Engineer: The target is an SH3 domain-containing protein from Nocardia: MARSPWTRWPAGTAALAVVGLTCAAAAGGAGAEPATDPHQFSDRTAEFVPLGDQNALAARDAGRHLVLSPHATRRSIVCRGDGAAVPFYDCAQEDGLGWAPLHRTDTPVGEVWIYFP

The starting minibinder is: MLRITITAADGAIVTLEQPDSRGALAWNNIRYDEEDFEVEEEYDADGNLYRILRDPETGEFFVFPANADIARDPEGRVVEMRLNGVIVRIERQ

Co-folded model of the target and the binder:
Amino acid sequence: MARSPWTRWPAGTAALAVVGLTCAAAAGGAGAEPATDPHQFSDRTAEFVPLGDQNALAARDAGRHLVLSPHATRRSIVCRGDGAAVPFYDCAQEDGLGWAPLHRTDTPVGEVWIYFP
Amino acid sequence: MLRITITAADGAIVTLEQPDSRGALAWNNIRYDEEDFEVEEEYDADGNLYRILRDPETGEFFVFPANADIARDPEGRVVEMRLNGVIVRIERQ
């Protein structure tokens, strides 16, 4: 029976940098890692799901983060932390006035980041 | 005072409160009456449908899940939304 020891989400972004080297060199050749500092803000919009989405709770269970915002995820969300070894600890969402803080709040449906500037 | 309350179907409650600020205006300006707003509906990549209300003068916009139950006060401001089995209330005092 064939075994697959590697389980990764699609490597579409990594394909840009992998030029003839091994797939295992994603950290070396394919992975774009020089500016990734979990203590600097980086765009994490794709890791959030609006609380109003039909699949929001399933997405939360799969590791995404809930946001309650008048802009849903249609405005950029930036966070410090990497969402893994360093949990998100400071997030903000772009709005018409600049960057508004998202408040991490424990709620009955889990942790929700609430737009409350 | 702006207060946001999240209530689960079983009655568990979480409340955020703070004094009014200009930042709270985004929640206060969400209107169901679309006479002055451009309205579109979109599916996202996951198949969720929502409505986007855009103020054509400022470019500001608001996003609602298309199937959310929304209650408004007499001035048209959103005071309650029912989302995925929770109730989100927005109160101004």
């Amino acid at each position: 029976m064939a075994r697959s020891p590697w389980t990764r989400w699609p490597a579409g972004t990594a394909a840009l940098a992998v030029v003839g080297l091994t797939c295992a060199a994603a950290a070396g050749g394919a992975g774009a890692e020089p500016a990734t500092d979990p203590h600097q803000f980086s765009d994490r919009t794709a890791e959030f799901v609006p609380l109003g989405d039909q699949n929001a709770l399933a997405a939360r269970d799969a590791g995404r983060h809930l946001v309650l915002s008048p802009h849903a995820t249609r405005r950029s969300i930036v966070c410090r932390g990497d969402g893994a070894a360093v949990p998100f600890y400071d997030c903000a969402q772009e709005d018409g006035l600049g960057w508004a803080p998202l408040h991490r709040t424990d709620t009955p449906v889990g942790e929700v980041w609430i737009y409350f500037p | 005072m702006l207060r946001i309350t999240i209530t689960a179907a079983d009655g568990a409650i979480v409340t955020l409160e703070q004094p009014d600020s200009r930042g709270a205006l985004a929640w206060n300006n969400i209107r169901y009456d679309e006479e002055d707003f451009e309205v579109e509906e979109e599916y996202d990549a996951d198949g969720n449908l929502y409505r986007i209300l855009r103020d054509p003068e400022t470019g500001e916009f608001f996003v609602f899940p298309a199937n959310a139950d929304i209650a408004r006060d007499p001035e048209g401001r959103v005071v309650e939304m029912r989302l995925n089995g929770v109730i989100v209330r927005i109160e101004r005092q």

Analyst: All structures and outcomes here are computed predictions, not laboratory measurements.

Engineer: Is W27F+Y50I+F61L in the binder harmful or helpful to the complex?

Analyst: Very harmful, by prediction. Binder Trp27 lay against target Leu68, Ser69, Pro70 and Tyr115, and binder Phe61 against target His71, Arg74 and Arg75, while binder Tyr50 was peripheral. The variant has no reliable placement. Shrinking the packed aromatics may be responsible, but no substitution is isolated.

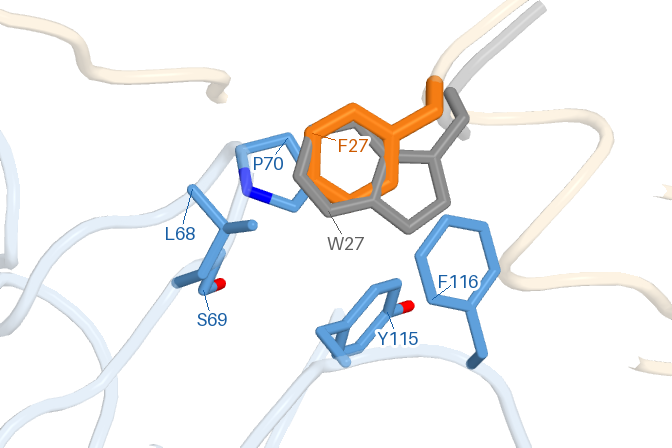
W27F beside target Leu68, Pro70 and Tyr115, with the old side chain gray, the new one orange and target residues blue. Dashes in these pictures mark polar contacts in a single prediction; the description keeps to bonds found in a majority of the models.

Engineer: Does Y50N help or hurt?

Analyst: Neither, in the prediction, so the starting design remains the incumbent. Binder Tyr50 only grazed target Asp53 and Arg74. Asparagine still brushes the former, and binder Ile52 now meets the latter, so the ring seems dispensable here.

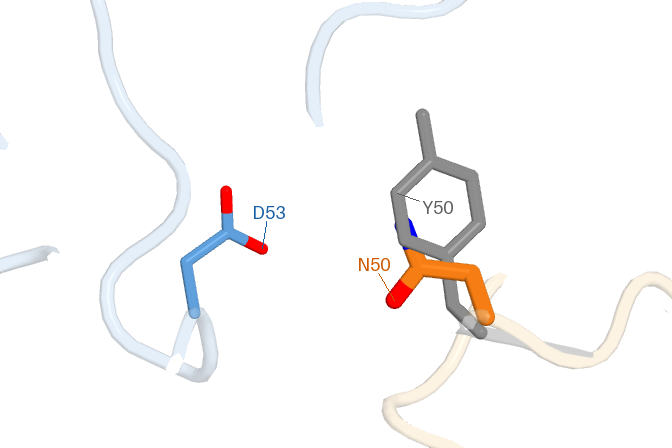
Y50N beside target Asp53.

Engineer: Is the Q18L variant a stronger binder than the incumbent?

Analyst: No, it is predicted to be equivalent. Leucine keeps glutamine's contact with target Phe116 but cannot make its hydrogen bond to the target's Pro117 backbone. Binder Leu2, Ile4 and Ile6 lose packing, while Ile52 gains it on target Arg74. The hydrogen bond appears optional.

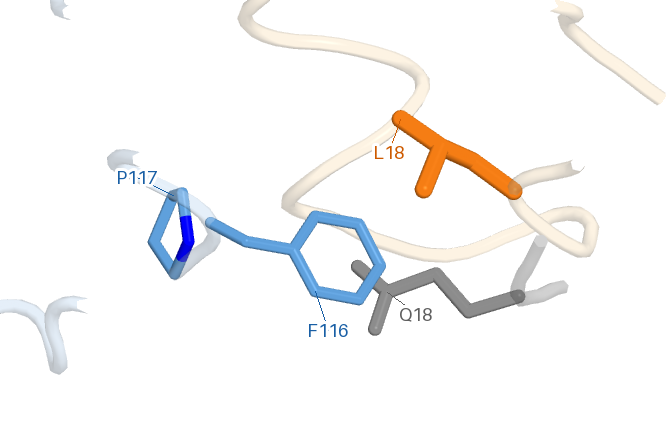
Q18L beside target Phe116 and Pro117.

Engineer: Describe the change in predicted affinity from L2H.

Analyst: Predicted affinity holds steady. Histidine rests on target Phe116 as leucine did, suggesting this spot tolerates a polar ring. Binder Arg22 gains a salt bridge to target Asp95, while other contacts lapse, including binder Ala26 on target Tyr115.

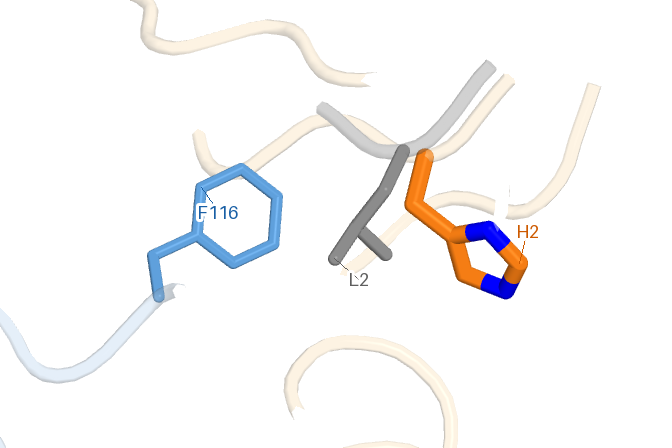
L2H beside target Phe116.

Engineer: Is Q18F+D46R+F61L harmful or helpful?

Analyst: Strongly harmful in the model, with no dependable pose. Binder Gln18 touched target Phe116, and binder Asp46 formed a salt bridge with target Arg64, which a new arginine could repel. Leucine also removes the binder ring that met target His71, Arg74 and Arg75. The blame cannot be divided.

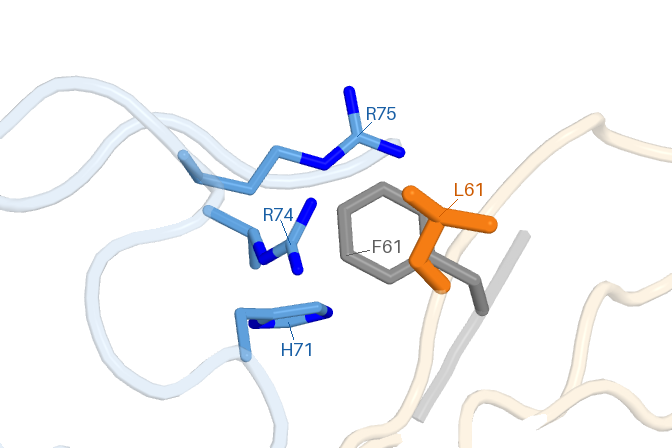
F61L beside target His71, Arg74 and Arg75.

Engineer: Does N48I help or hurt?

Analyst: It hurts predicted binding badly, leaving the binder's position uncertain. Binder Asn48 hydrogen-bonded to target Asp53, Asn55 and the Gln54 backbone. Isoleucine's side chain cannot form such bonds, so it probably suits this polar loop poorly.

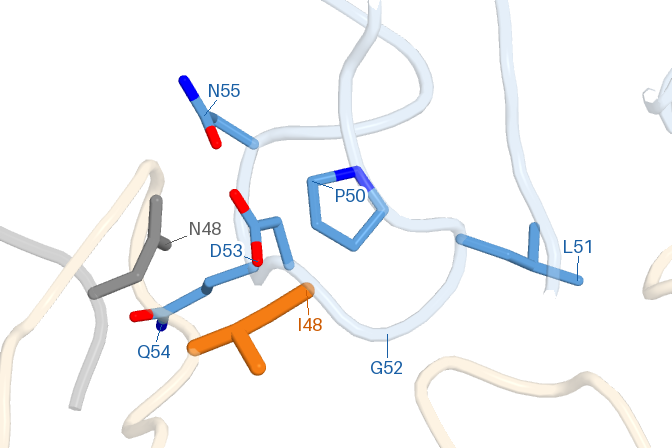
N48I beside target Asp53, Gln54 and Asn55.

Engineer: Does G23S+L83Q bind more strongly than the incumbent?

Analyst: No, it is predicted to be weaker, and it docks unreliably. Binder Gly23 skimmed target Pro117, and binder Leu83 covered target Leu51 and Gly52. Serine might crowd the first site, or glutamine might be too polar for the second.

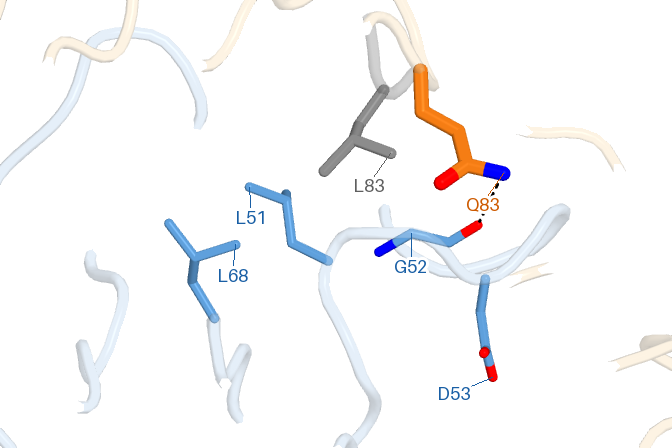
L83Q beside target Leu51 and Gly52.

Engineer: How does predicted affinity change with D46Y+N48K+F61Y?

Analyst: Predicted affinity falls, and no clear pose emerges. The binder gives up the acid paired with target Arg64 and the amide bonded to target Asp53 and Asn55, and adds a hydroxyl to the ring by target His71. Any of these could contribute.

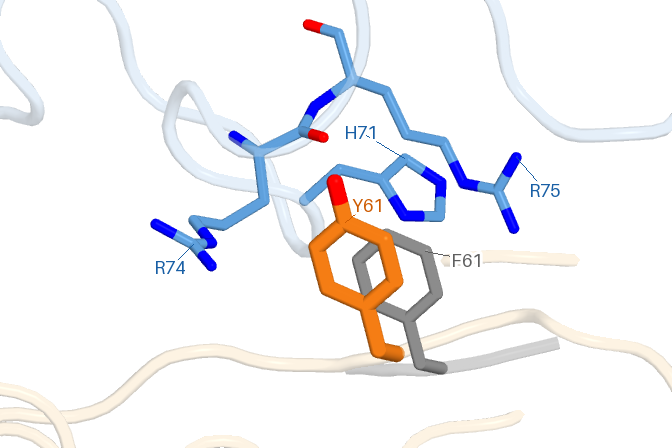
F61Y beside target His71, Arg74 and Arg75.

Engineer: Is I13S+L83A harmful or helpful?

Analyst: Helpful, by prediction, and it becomes the incumbent. Binder position 13 only grazes target Pro108 either way. Binder Ala83 keeps target Gly52 but releases Leu51, and binder Ile6 now reaches target Leu51 and Leu68, although some hydrogen bonds to the target backbone disappear. Alanine may make room for closer nonpolar packing, but its effect is not separated from serine's.

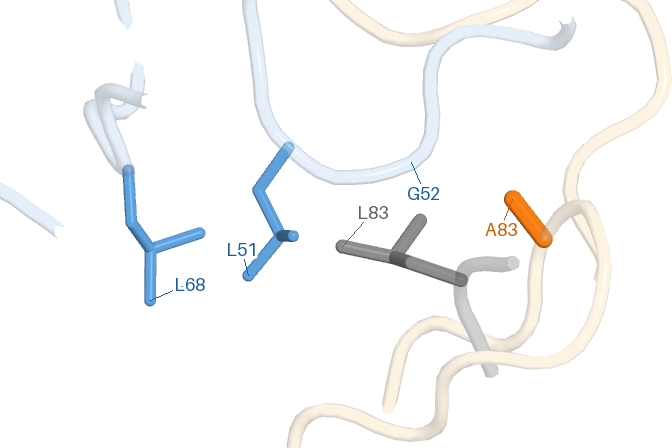
L83A beside target Leu51, Gly52 and Leu68.

Engineer: Does A12F+W27I+N84Y help or hurt?

Analyst: It hurts greatly in the model, and no trustworthy complex forms. Binder Ala12 sat against target Pro108, and binder Asn84 hydrogen-bonded to the target's Gly52 backbone. Large rings may overfill both places, while isoleucine probably covers less of target Leu68, Ser69 and Pro70 than tryptophan did.

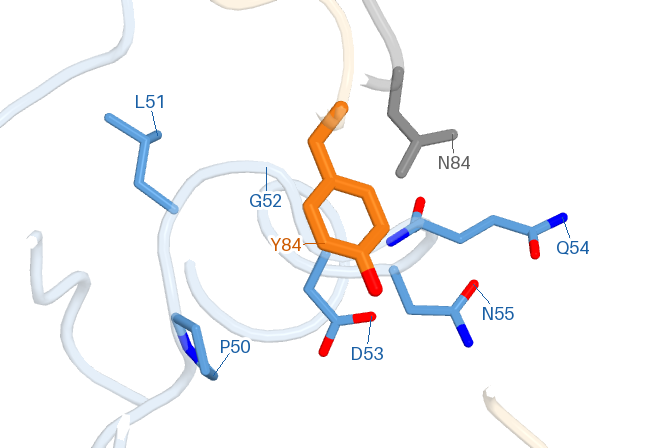
N84Y beside target Gly52, Asp53 and Gln54.

Engineer: Is V86K a stronger binder than the incumbent?

Analyst: No, it is predicted to be far weaker, with no settled placement. Binder Val86 made a hydrophobic contact with target Leu51. Lysine likely brings a charge where shedding water is costly.

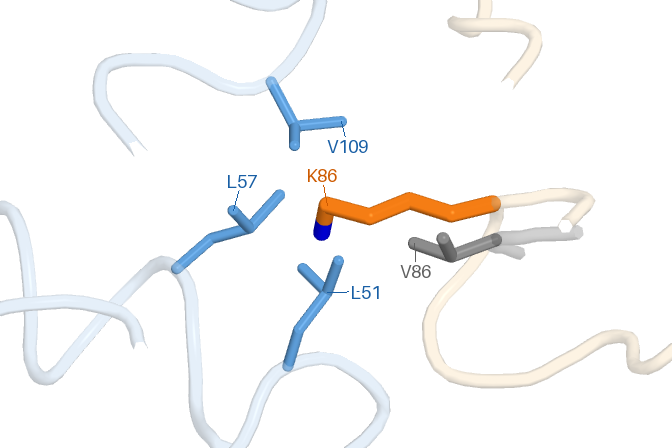
V86K beside target Leu51, Leu57 and Val109.

Engineer: Describe the change in predicted affinity from W27E+G59H.

Analyst: Predicted affinity falls sharply, and the pose becomes uncertain. Binder Gly59 had no consistent target contact, whereas binder Trp27 covered target Leu68, Ser69 and Pro70. A charge on that largely nonpolar patch is the likelier cause, though histidine could also disturb the binder's fold.

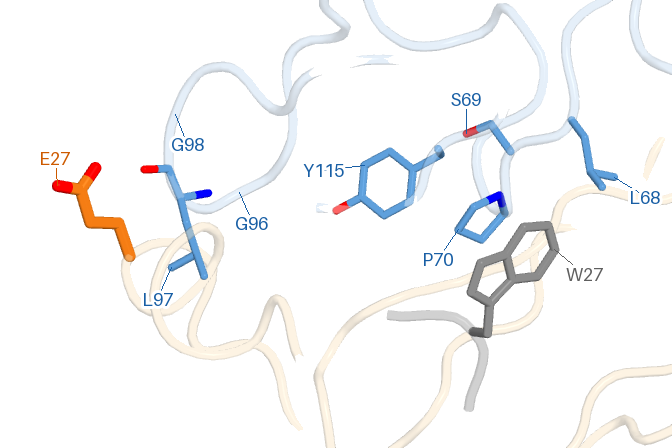
W27E beside target Leu68, Ser69, Pro70 and Tyr115.

Engineer: Is I4L harmful or helpful?

Analyst: Helpful in the prediction, so it joins I13S+L83A in the incumbent. Binder Ile4 hardly reached target Leu68 and Ile114, whereas leucine settles against target Phe116. Branching farther from the backbone may fit that ring better. Binder Gln18 also regains its hydrogen bond to target Pro117, while binder Arg22 loses a salt bridge to target Asp95.

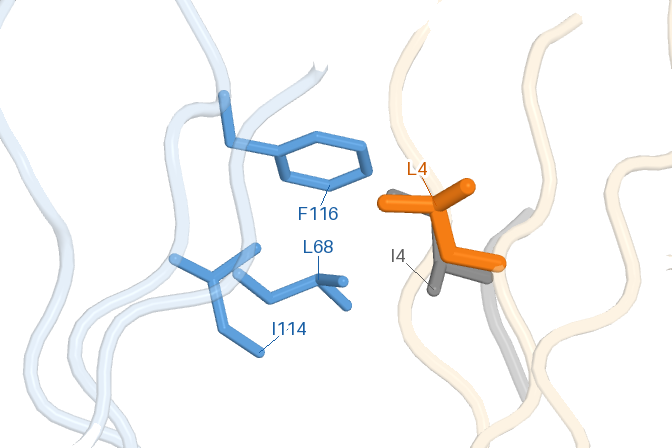
I4L beside target Leu68, Ile114 and Phe116.

Engineer: Does F61H+V86Y help or hurt?

Analyst: It hurts predicted binding severely. Binder His61 keeps target Arg74 but loses the packing on His71 and Arg75. Binder Tyr86 retains target Leu51, adds Gly52 and Val109, and hydrogen-bonds to the target backbone. Those gains do not rescue the variant; the lost phenylalanine packing or tyrosine's bulk may outweigh them.

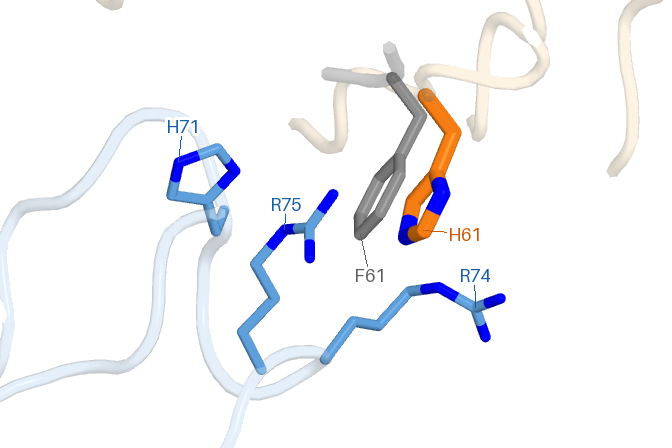
F61H beside target His71, Arg74 and Arg75.

Engineer: Is S13Y+E17K+Q18Y a stronger binder than the incumbent?

Analyst: Yes, it is predicted to be stronger, and all three substitutions carry forward. Binder position 13 still just brushes target Pro108. Binder Lys17 loses glutamate's faint touch on target Phe116, and binder Tyr18 stays on that ring without glutamine's hydrogen bond to target Pro117. These local contacts do not explain the gain. Elsewhere, binder Trp27 takes up target Phe116 as binder Leu2 and Leu4 leave it, and binder Glu42 and Asp44 meet target Trp6, suggesting a broader rearrangement.

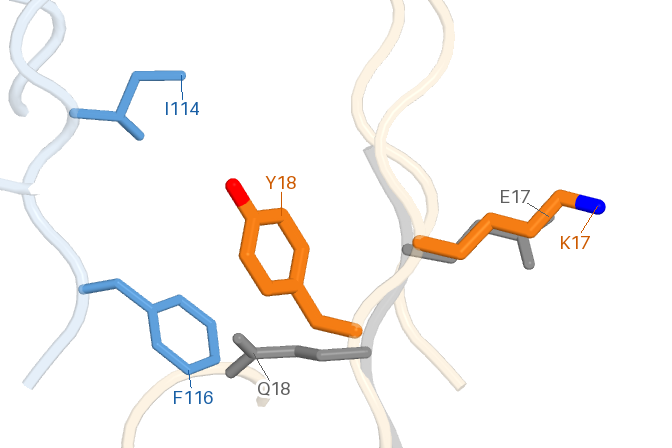
Q18Y and E17K beside target Ile114 and Phe116.

Engineer: What happens to predicted affinity with L16P+D44N?

Analyst: Predicted affinity drops steeply, with no credible pose. Binder Leu16 rested on target Thr105 from within a strand, which proline, lacking a backbone NH, may disrupt. Binder Asp44 touched target Trp6 near the like-charged Asp53, so neutralizing it looks milder, but neither substitution is tested alone.

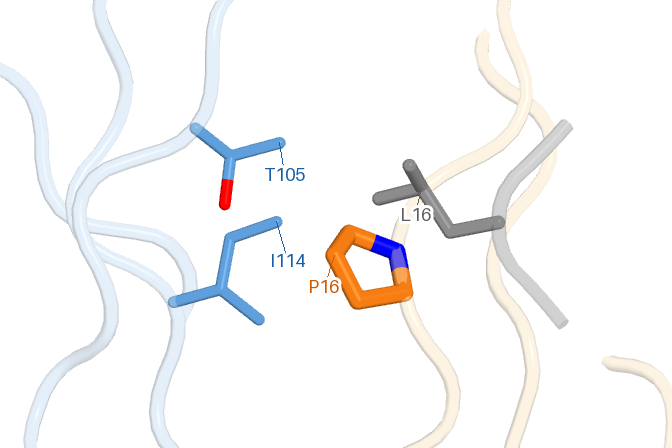
L16P beside target Thr105 and Ile114.

Engineer: Is V63Y harmful or helpful?

Analyst: Very harmful, as modelled. Binder Val63 nestled among target Trp6, His71, Ala72 and Arg74, with a backbone hydrogen bond to target Pro70. Tyrosine keeps only the Arg74 contact, and binder Glu42 and Asp44 part from target Trp6. The ring is probably too large to let the backbones meet.

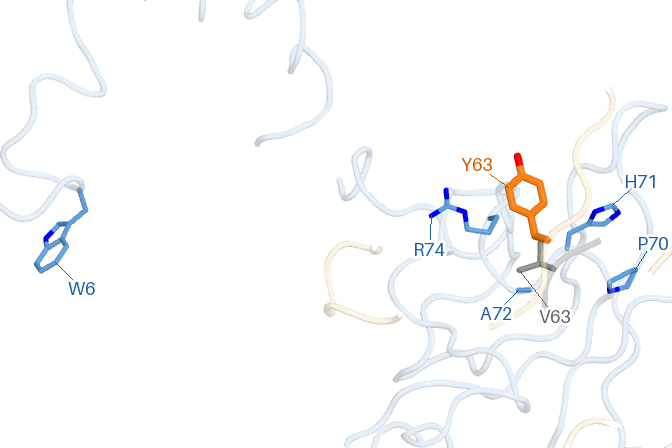
V63Y beside target Trp6, Pro70, His71, Ala72 and Arg74.

Engineer: Does W27F alone help or hurt?

Analyst: It hurts predicted binding greatly. Binder Trp27 spanned target Leu68, Ser69, Pro70 and Phe116 and hydrogen-bonded to the target's Tyr115 backbone. Phenylalanine merely grazes Tyr115, and binder Ile6 loses target Leu51 and Leu68. Aromaticity alone seems insufficient: the indole's breadth, its NH or both probably matter.

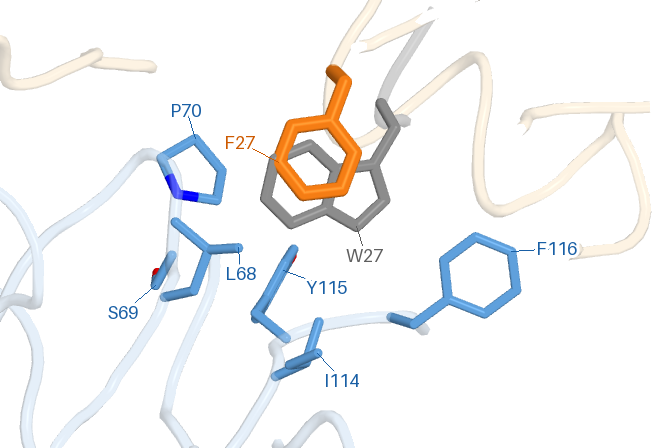
W27F beside target Leu68, Pro70, Tyr115 and Phe116.

Engineer: Which design is best overall?

Analyst: The one carrying I4L+I13Y+E17K+Q18Y+L83A, predicted to bind far better than the start: MLRLTITAADGAYVTLKYPDSRGALAWNNIRYDEEDFEVEEEYDADGNLYRILRDPETGEFFVFPANADIARDPEGRVVEMRANGVIVRIERQ

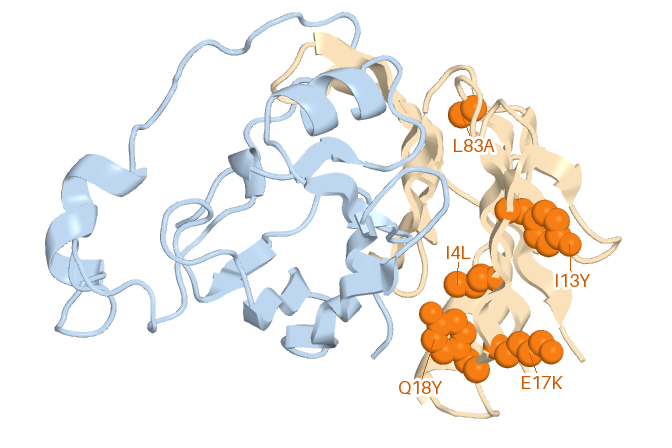
The final complex, with the target pale blue, the binder pale orange and side chains that differ from the start as orange spheres.

Engineer: What does this target want from a binder?

Analyst: The predictions most clearly favor tryptophan at binder position 27 over target Leu68 and Pro70, compact valine at 63 beside target His71 and Ala72, hydrogen-bonding asparagine at 48 facing target Asp53, and nonpolar valine at 86 on target Leu51. Leucine is preferred to isoleucine at 4, although its contact does not persist in the best design.

With less certainty, combined substitutions favor binder Phe61 against target His71, Arg74 and Arg75, an acid at binder position 46 for target Arg64, and a small residue at binder position 83. Binder positions 2, 13, 18 and 50 tolerate some variety.

The predictions disfavor replacing binder Trp27, adding bulk at 63, making 48 hydrophobic or putting lysine at 86, and probably also placing proline in the strand at 16.